Shaping a nanobody against ribonuclease VapC

An aspartate sits on a helix of ribonuclease VapC, a negative charge among leucines, alanines and a valine. This protein, from the Terrabacteria group, is the target, and the binder is a nanobody. All structures and outcomes here come from computer prediction, so they are plausible guesses rather than measurements.

Target sequence: MTIVVDASFVVAALVDSGPVGTWADRTLESDDLAAPHLMPVEAANILRRAAQSGQITGDAASLVHADLLALSVVYFSYEPFGTRVWELRDNVTCYDAWYVALAEYLDTSMATLDRKLTKASGVRCSFLTPPKED

Starting nanobody: QVQLQESGGGLVQAGGSLRLSCAASGRTISDLPVAWFRQTPGKEREFVAAIAGARDITLYADSVKGRLTISRGNAKNTVSLQMNVLKPDDTAVYYCAALERRGGLRTIYWGQGTQVTVSS

This is the structural model for those sequences.
């Protein structure tokens, strides 16, 4: 089964040692991965900011970035999805719309940490989000 | 549990070459991202090169591109750094590091370092 993965989900899988990261890591292992070409750029920027804020060391960010580039992900260009992205522009950002359009095309789920995205109008894919903690 | 040991450092004239090696024990590292870092006295440790994934994807700092090459050894439990056209600015202690992935734990295992000195 192929799933679409966004940057926050991938970074959590690679860096976060808590429950969210453990869930994300298991999800990465159990499915084939697809993403827009944007995903590794966004993930790299998350790692950069995490290092700048001290959440991880700069050395860890460099090693995680290598790990990110080594993931087996099938990447997709924007152009085939541009019309659907534009249709969604009033409901989600075009950044998110690219991931959504890809998940719709593949008839699969988008894995994300963003629970607000799961409530957006007009979206025709399902989502995988972290289990709620009690 | 993972122990990393660097070797191959030394003194070399500018323009010369060295080959650094990083040997792992206690665990195979062929499934881990492995990187070389370097540090000069009074400065922060800086990234040099990394190798990761089953396809051995390589990354390099801009200051070393075209001069240094990272690779895995035949046994896949060593990582080498071929260093060519060395400059005095490459003088540093070189460290090998591997990023562990174990039950959601992200620990960096560091080697002890090997000195590279490039004279003018």
């Amino acid at each position: 089964m192929t799933i679409v993965v966004d940057a926050s989900f991938v970074v959590a899988a690679l860096v976060d040692s808590g429950p969210v990261g453990t869930w994300a890591d298991r999800t990465l292992e159990s499915d084939d991965l697809a993403a827009p070409h944007l995903m590794p750029v966004e993930a790299a920027n998350i790692l950069r900011r995490a290092a700048q804020s001290g959440q991880i060391t700069g050395d860890a960010a460099s090693l995680v970035h290598a790990d990110l580039l080594a993931l087996s992900v099938v990447y997709f260009s924007y152009e085939p999805f541009g019309t659907r992205v534009w249709e969604l522009r009033d409901n989600v950002t075009c950044y998110d719309a690219w991931y959504v359009a890809l998940a719709e095309y593949l008839d699969t789920s988008m894995a994300t940490l963003d629970r607000k995205l799961t409530k957006a109008s007009g979206v025709r894919c399902s989502f995988l989000t972290p289990p709620k903690e009690d | 549990q993972v122990q990393l040991q660097e070797s191959g450092g030394g003194l070399v004239q500018a323009g010369g070459s060295l080959r650094l090696s990083c040997a792992a024990s206690g665990r195979t590292i062929s499934d881990l991202p492995v990187a070389w870092f370097r540090q000069t006295p009074g400065k922060e440790r800086e990234f040099v090169a990394a190798i990761a994934g089953a396809r051995d994807i390589t990354l390099y700092a801009d200051s070393v591109k075209g001069r240094l090459t990272i690779s895995r050894g035949n046994a896949k439990n060593t990582v080498s750094l071929q260093m060519n056209v060395l400059k005095p600015d490459d003088t540093a202690v070189y460290y090998c590091a591997a990023l562990e992935r174990r039950g959601g734990l992200r620990t960096i295992y560091w080697g002890q370092g090997t000195q590279v000195t490039v004279s003018s």

Numbering is sequential along each chain, not an antibody scheme. The aspartate is target D67. Each step mutates the nanobody's parent sequence, the best design so far, which changes only where stated.

Problem: CDR3's R101 forms a salt bridge with target D67. Where does R to Y at position 101 stand relative to the parent sequence?

Solution: Far behind in predicted binding, with no reliable pose. Neutral tyrosine cannot replace the charge pairing, which probably anchors the loop.

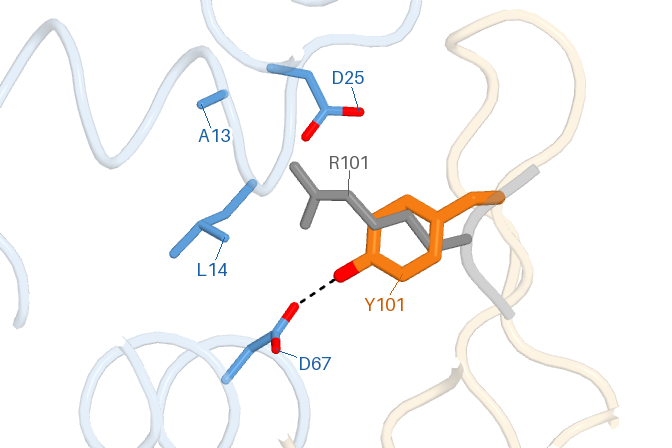
R to Y at position 101 near target D25 and D67, with the old side chain gray, the new orange and target residues blue. Each close-up shows one of several predicted models, with close polar atoms joined by dashes; the text follows the consensus of the predictions, so the two can differ.

Problem: In CDR2, A52 packs against target A66, and R55 grazes target L71. Would A to R at position 52 with R to F at position 55 mature affinity?

Solution: No, predicted affinity erodes sharply, and no convincing complex emerges. Arginine may crowd the helix, but the two mutations cannot be judged separately.

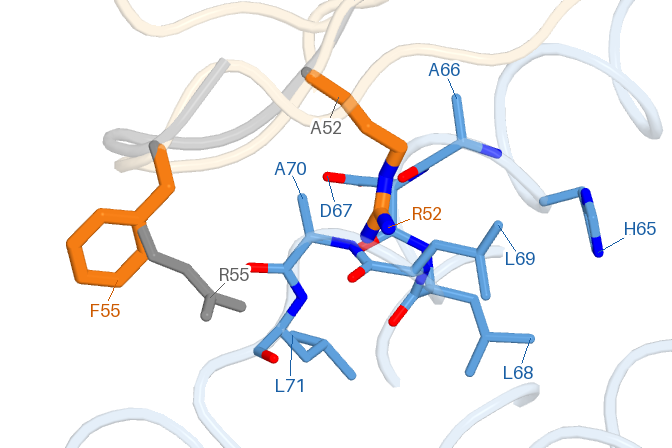
A to R at position 52 and R to F at position 55, near target A66 and L71.

Problem: CDR1's P33 rests on target D67. With P to I at position 33, would binding get stronger?

Solution: No, it is predicted to weaken greatly, and the pose becomes uncertain. Proline's compact ring may both fit the space and stiffen the loop.

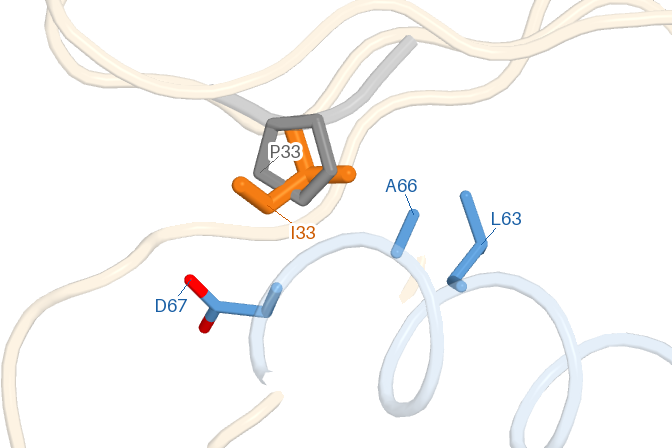
P to I at position 33, near target D67.

Problem: CDR3's L105 only brushes target S17. Which way does L to E at position 105 move binding?

Solution: Upward in the prediction, and this becomes the parent sequence. Glutamate also just brushes S17, so contacts do not explain the gain.

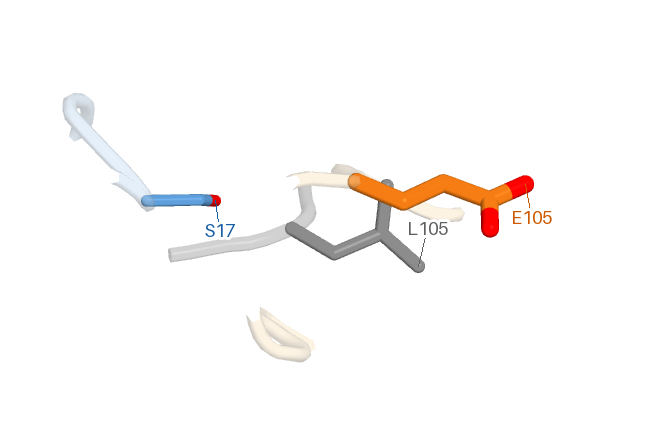
L to E at position 105, near target S17.

Problem: Binder P33 still lies against target D67. Where does P to L at position 33 stand?

Solution: Far behind in modelled binding, without a dependable pose. Like isoleucine, leucine adds bulk and frees the backbone, and either could be the cause.

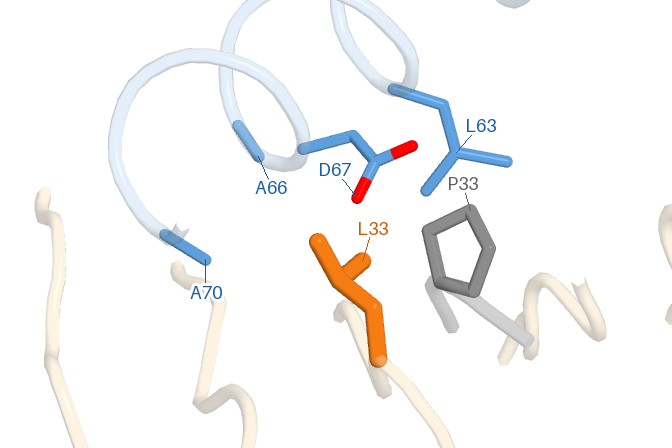
P to L at position 33, near target A66 and D67.

Problem: CDR2's I57 packs against target A70. Would I to F at position 57 mature affinity?

Solution: No, predicted affinity stays about flat. The ring touches target L69 as well as A70, suggesting spare room but little reward for filling it.

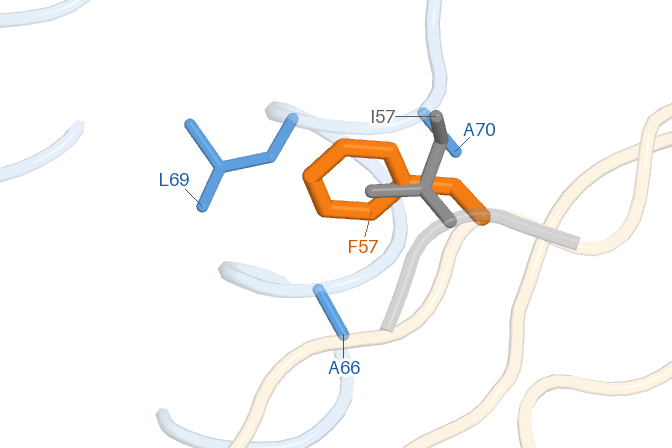
I to F at position 57, near target L69 and A70.

Problem: CDR1's A35 sits against target L63. With A to V at position 35, would binding strengthen?

Solution: No, a steep drop is predicted, with no trustworthy pose. Even valine's branch seems too large here.

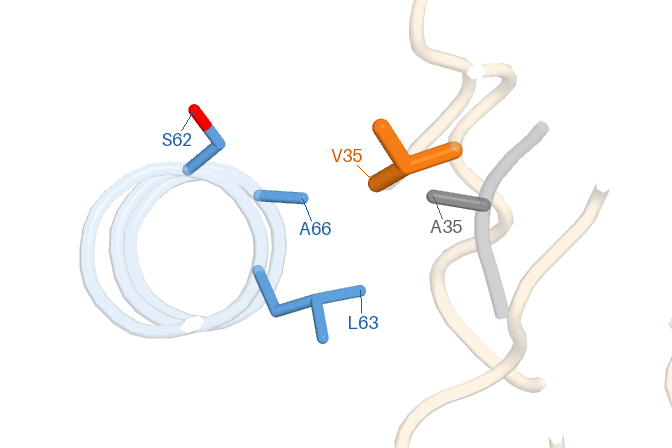
A to V at position 35, near target L63.

Problem: CDR2's G53 skims target D67 and A70. Which way does G to Y at position 53 move binding?

Solution: Sharply downward in the model, which cannot place the binder confidently. Glycine probably permits a close approach that a ring obstructs.

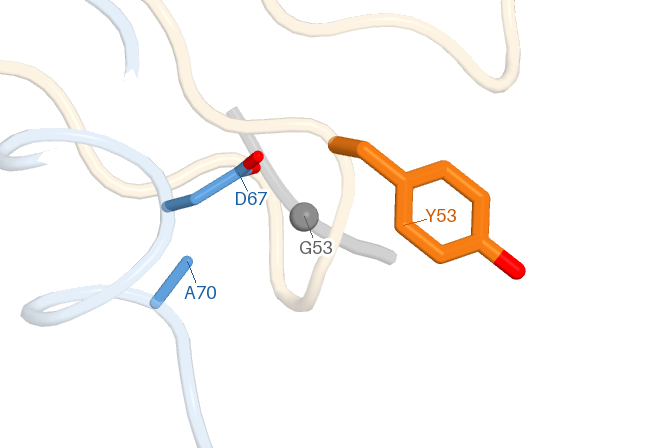
G to Y at position 53, near target D67 and A70.

Problem: CDR3's L99 packs against target L63. Where does L to Y at position 99 stand?

Solution: Far ahead in predicted binding, and it becomes the parent sequence. Tyrosine packs against target L63 and V64 and hydrogen bonds to the target backbone at L14. Binder R101 gains contact with L14 and binder R102 pairs with target D25, while binder I108 leaves target D59. A ring tipped with a hydroxyl apparently suits a greasy patch bordered by free backbone.

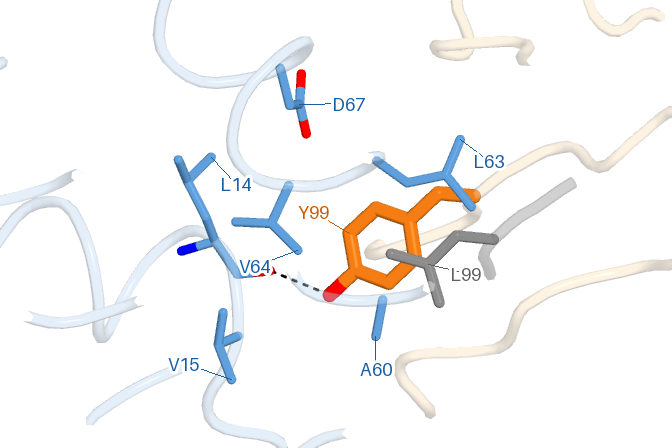
L to Y at position 99, near target L14, L63 and V64.

Problem: Binder E105 grazes target S17. Binder R106 lies along target V15 to S17, hydrogen bonding to the backbone at A13, D16 and S17. Would E to T at position 105 with R to K at position 106 mature affinity?

Solution: Yes, predicted affinity improves, and both enter the parent sequence. Threonine still grazes S17. Lysine keeps those hydrogen bonds, adds one to the target's G21 backbone and forms a salt bridge with target D25. Binder R101 now packs against D25, while binder R102 loses its bridges to target D25 and E29. Lysine's compact charged tip may fit better, though neither mutation is tested alone.

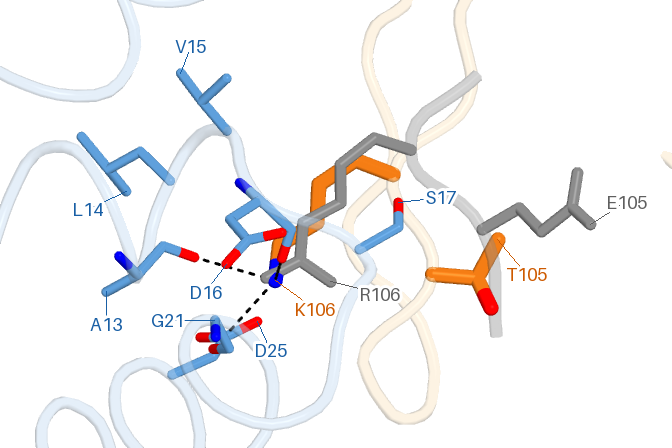
E to T at position 105 and R to K at position 106, near target S17, G21 and D25.

Problem: Binder I57 touches target A70, and binder Y99 links target L14, L63 and V64. With I to V at position 57 and Y to L at position 99, would binding strengthen?

Solution: No, it is predicted to weaken. Both new residues keep the packing, but the L14 hydrogen bond disappears, as does binder R101's packing on target D25. The earlier step at 99 points to losing tyrosine, though valine may contribute.

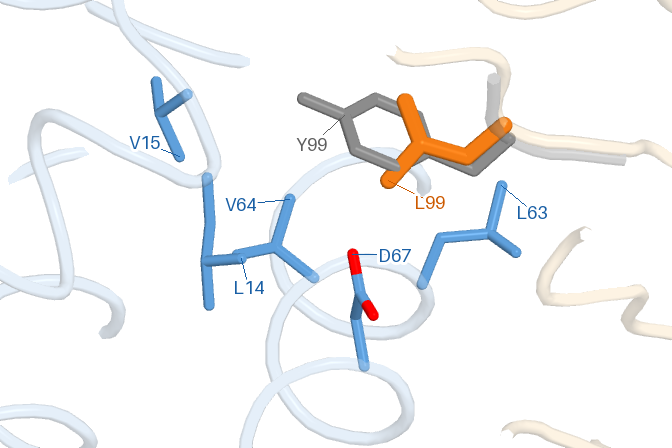
Y to L at position 99, near target L14, L63 and V64.

Problem: Binder A52 meets target A66. Which way does A to K at position 52 move binding?

Solution: Steeply downward in the prediction. Lysine forms a salt bridge with target D67 and touches A70, but leaves A66. A new charge pair apparently cannot make up for a snug, small side chain.

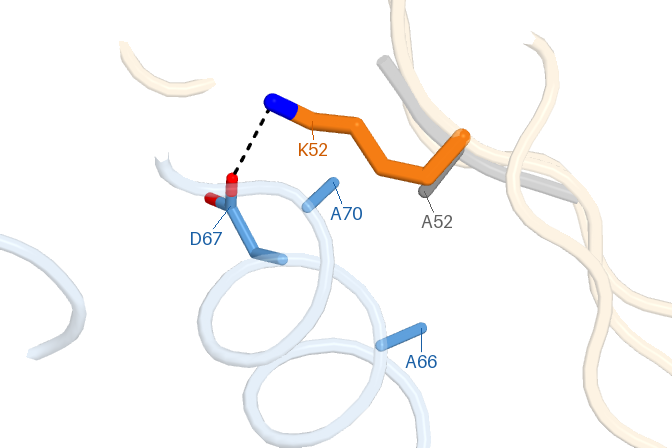
A to K at position 52, near target A66, D67 and A70.

Problem: Binder A35 contacts target L63. Where does A to E at position 35 stand?

Solution: Far behind in computed binding, with no settled pose. Like valine, glutamate probably crowds the spot, and it also presses a charge against a leucine.

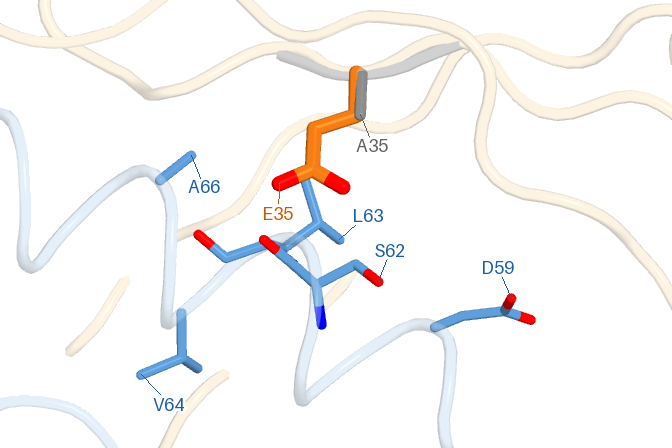
A to E at position 35, near target L63.

Problem: CDR3's G103 lightly touches target T22. Would G to Q at position 103 mature affinity?

Solution: No, predicted affinity erodes. Glutamine finds no lasting contact, binder R101 stops packing on target D25, and binder K106 loses its bond to target G21. The loop may need glycine's flexibility.

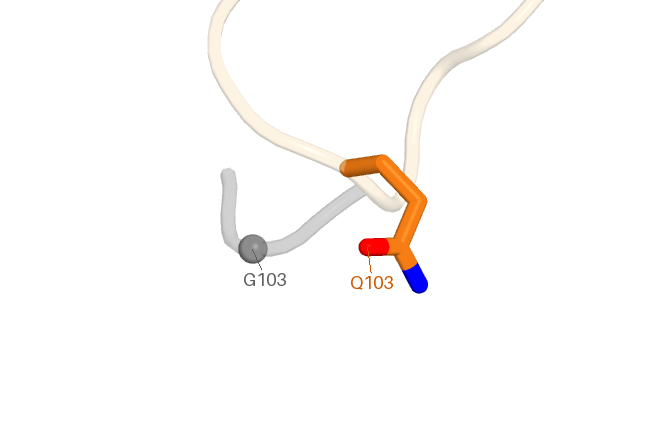
G to Q at position 103, with no target residue near enough to draw.

Problem: Binder R101 packs against target L14 and D25 and forms salt bridges with D25 and D67. With R to G at position 101, would binding strengthen?

Solution: No, the model has it weakening. Glycine only skims L14, and binder K106 loses its bonds to target A13, D16 and S17. Binder R102 reaches target L14 and L28, and binder G103 hydrogen bonds to D25, which may cushion the loss.

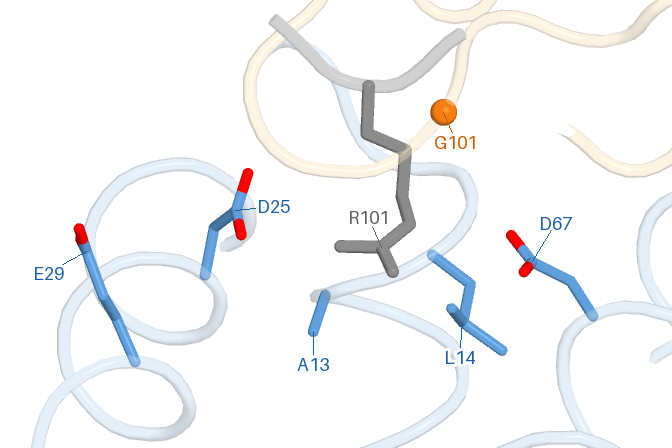
R to G at position 101, near target L14, D25 and D67.

Problem: Binder T105 brushes target S17, while binder K106 bonds to the target backbone and D25. Which way does T to K at position 105 with K to R at position 106 move binding?

Solution: Far downward in the prediction. Lysine 105 holds no steady contact. Arginine bonds to the target backbone from A13 to D16 but misses G21 and D25, and binder R101 stops packing on D25. Those losses may matter, but the added charge at 105 could too.

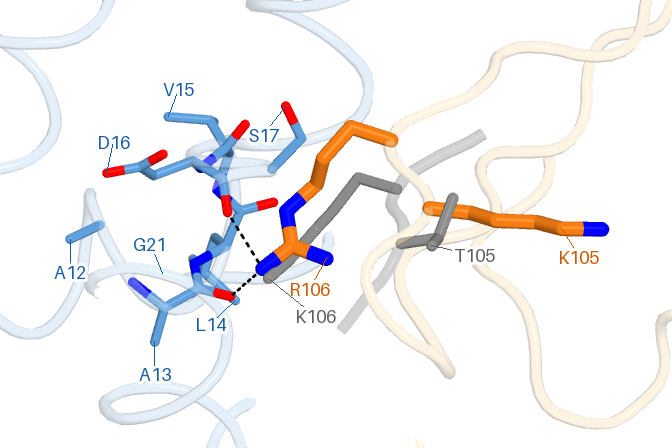
T to K at position 105 and K to R at position 106, near target A13 to S17 and G21.

Problem: Binder R101 spans target D25 and D67. Where does R to M at position 101 stand?

Solution: Far behind in predicted binding, with no credible pose. Methionine offers length without charge. Both it and tyrosine fare worse than glycine, perhaps because uncharged bulk also blocks the loop from adjusting.

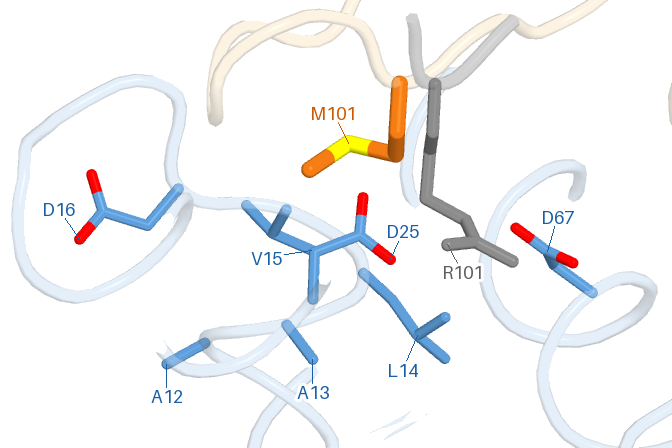
R to M at position 101, near target D25 and D67.

Problem: CDR1's V34 has only glancing contact with target L63. Would V to T at position 34 mature affinity?

Solution: No, predicted affinity stays roughly level. Similarly shaped threonine also just grazes L63, although binder A35 no longer packs there.

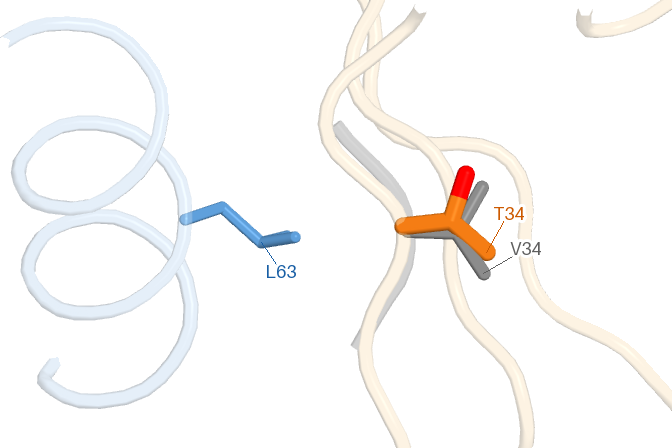
V to T at position 34, near target L63.

The best design carries Y99, T105 and K106. It is predicted to bind far better than the start, with a confidently modelled interface.

Final nanobody: QVQLQESGGGLVQAGGSLRLSCAASGRTISDLPVAWFRQTPGKEREFVAAIAGARDITLYADSVKGRLTISRGNAKNTVSLQMNVLKPDDTAVYYCAAYERRGGTKTIYWGQGTQVTVSS

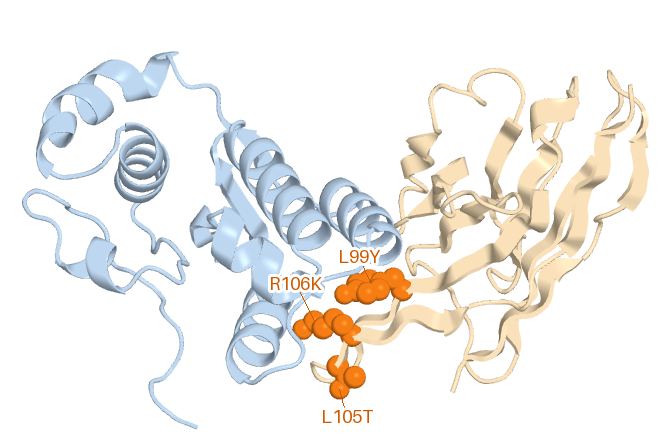
The final complex, target pale blue and binder pale orange, with side chains that differ from the start as orange spheres.

The predictions favor a CDR3 with tyrosine at 99, covering target L63 and V64 while bonding to the L14 backbone, and arginine at 101, between target D25 and D67. They also favor lysine at 106, paired with threonine at 105, reaching D25 and the nearby target backbone.

Against the target helix from L63 to A70, they favor compact binder residues: P33, A35, A52 and G53. Binder positions 34 and 57 allow some latitude. Untested support comes from binder F37, F47, L59, I108 and W110, which pack along that helix, and binder R45, which pairs with target D59. The predictions argue against adding bulk at the compact positions, even for a salt bridge, removing the charge at 101, or giving up glycine at 103.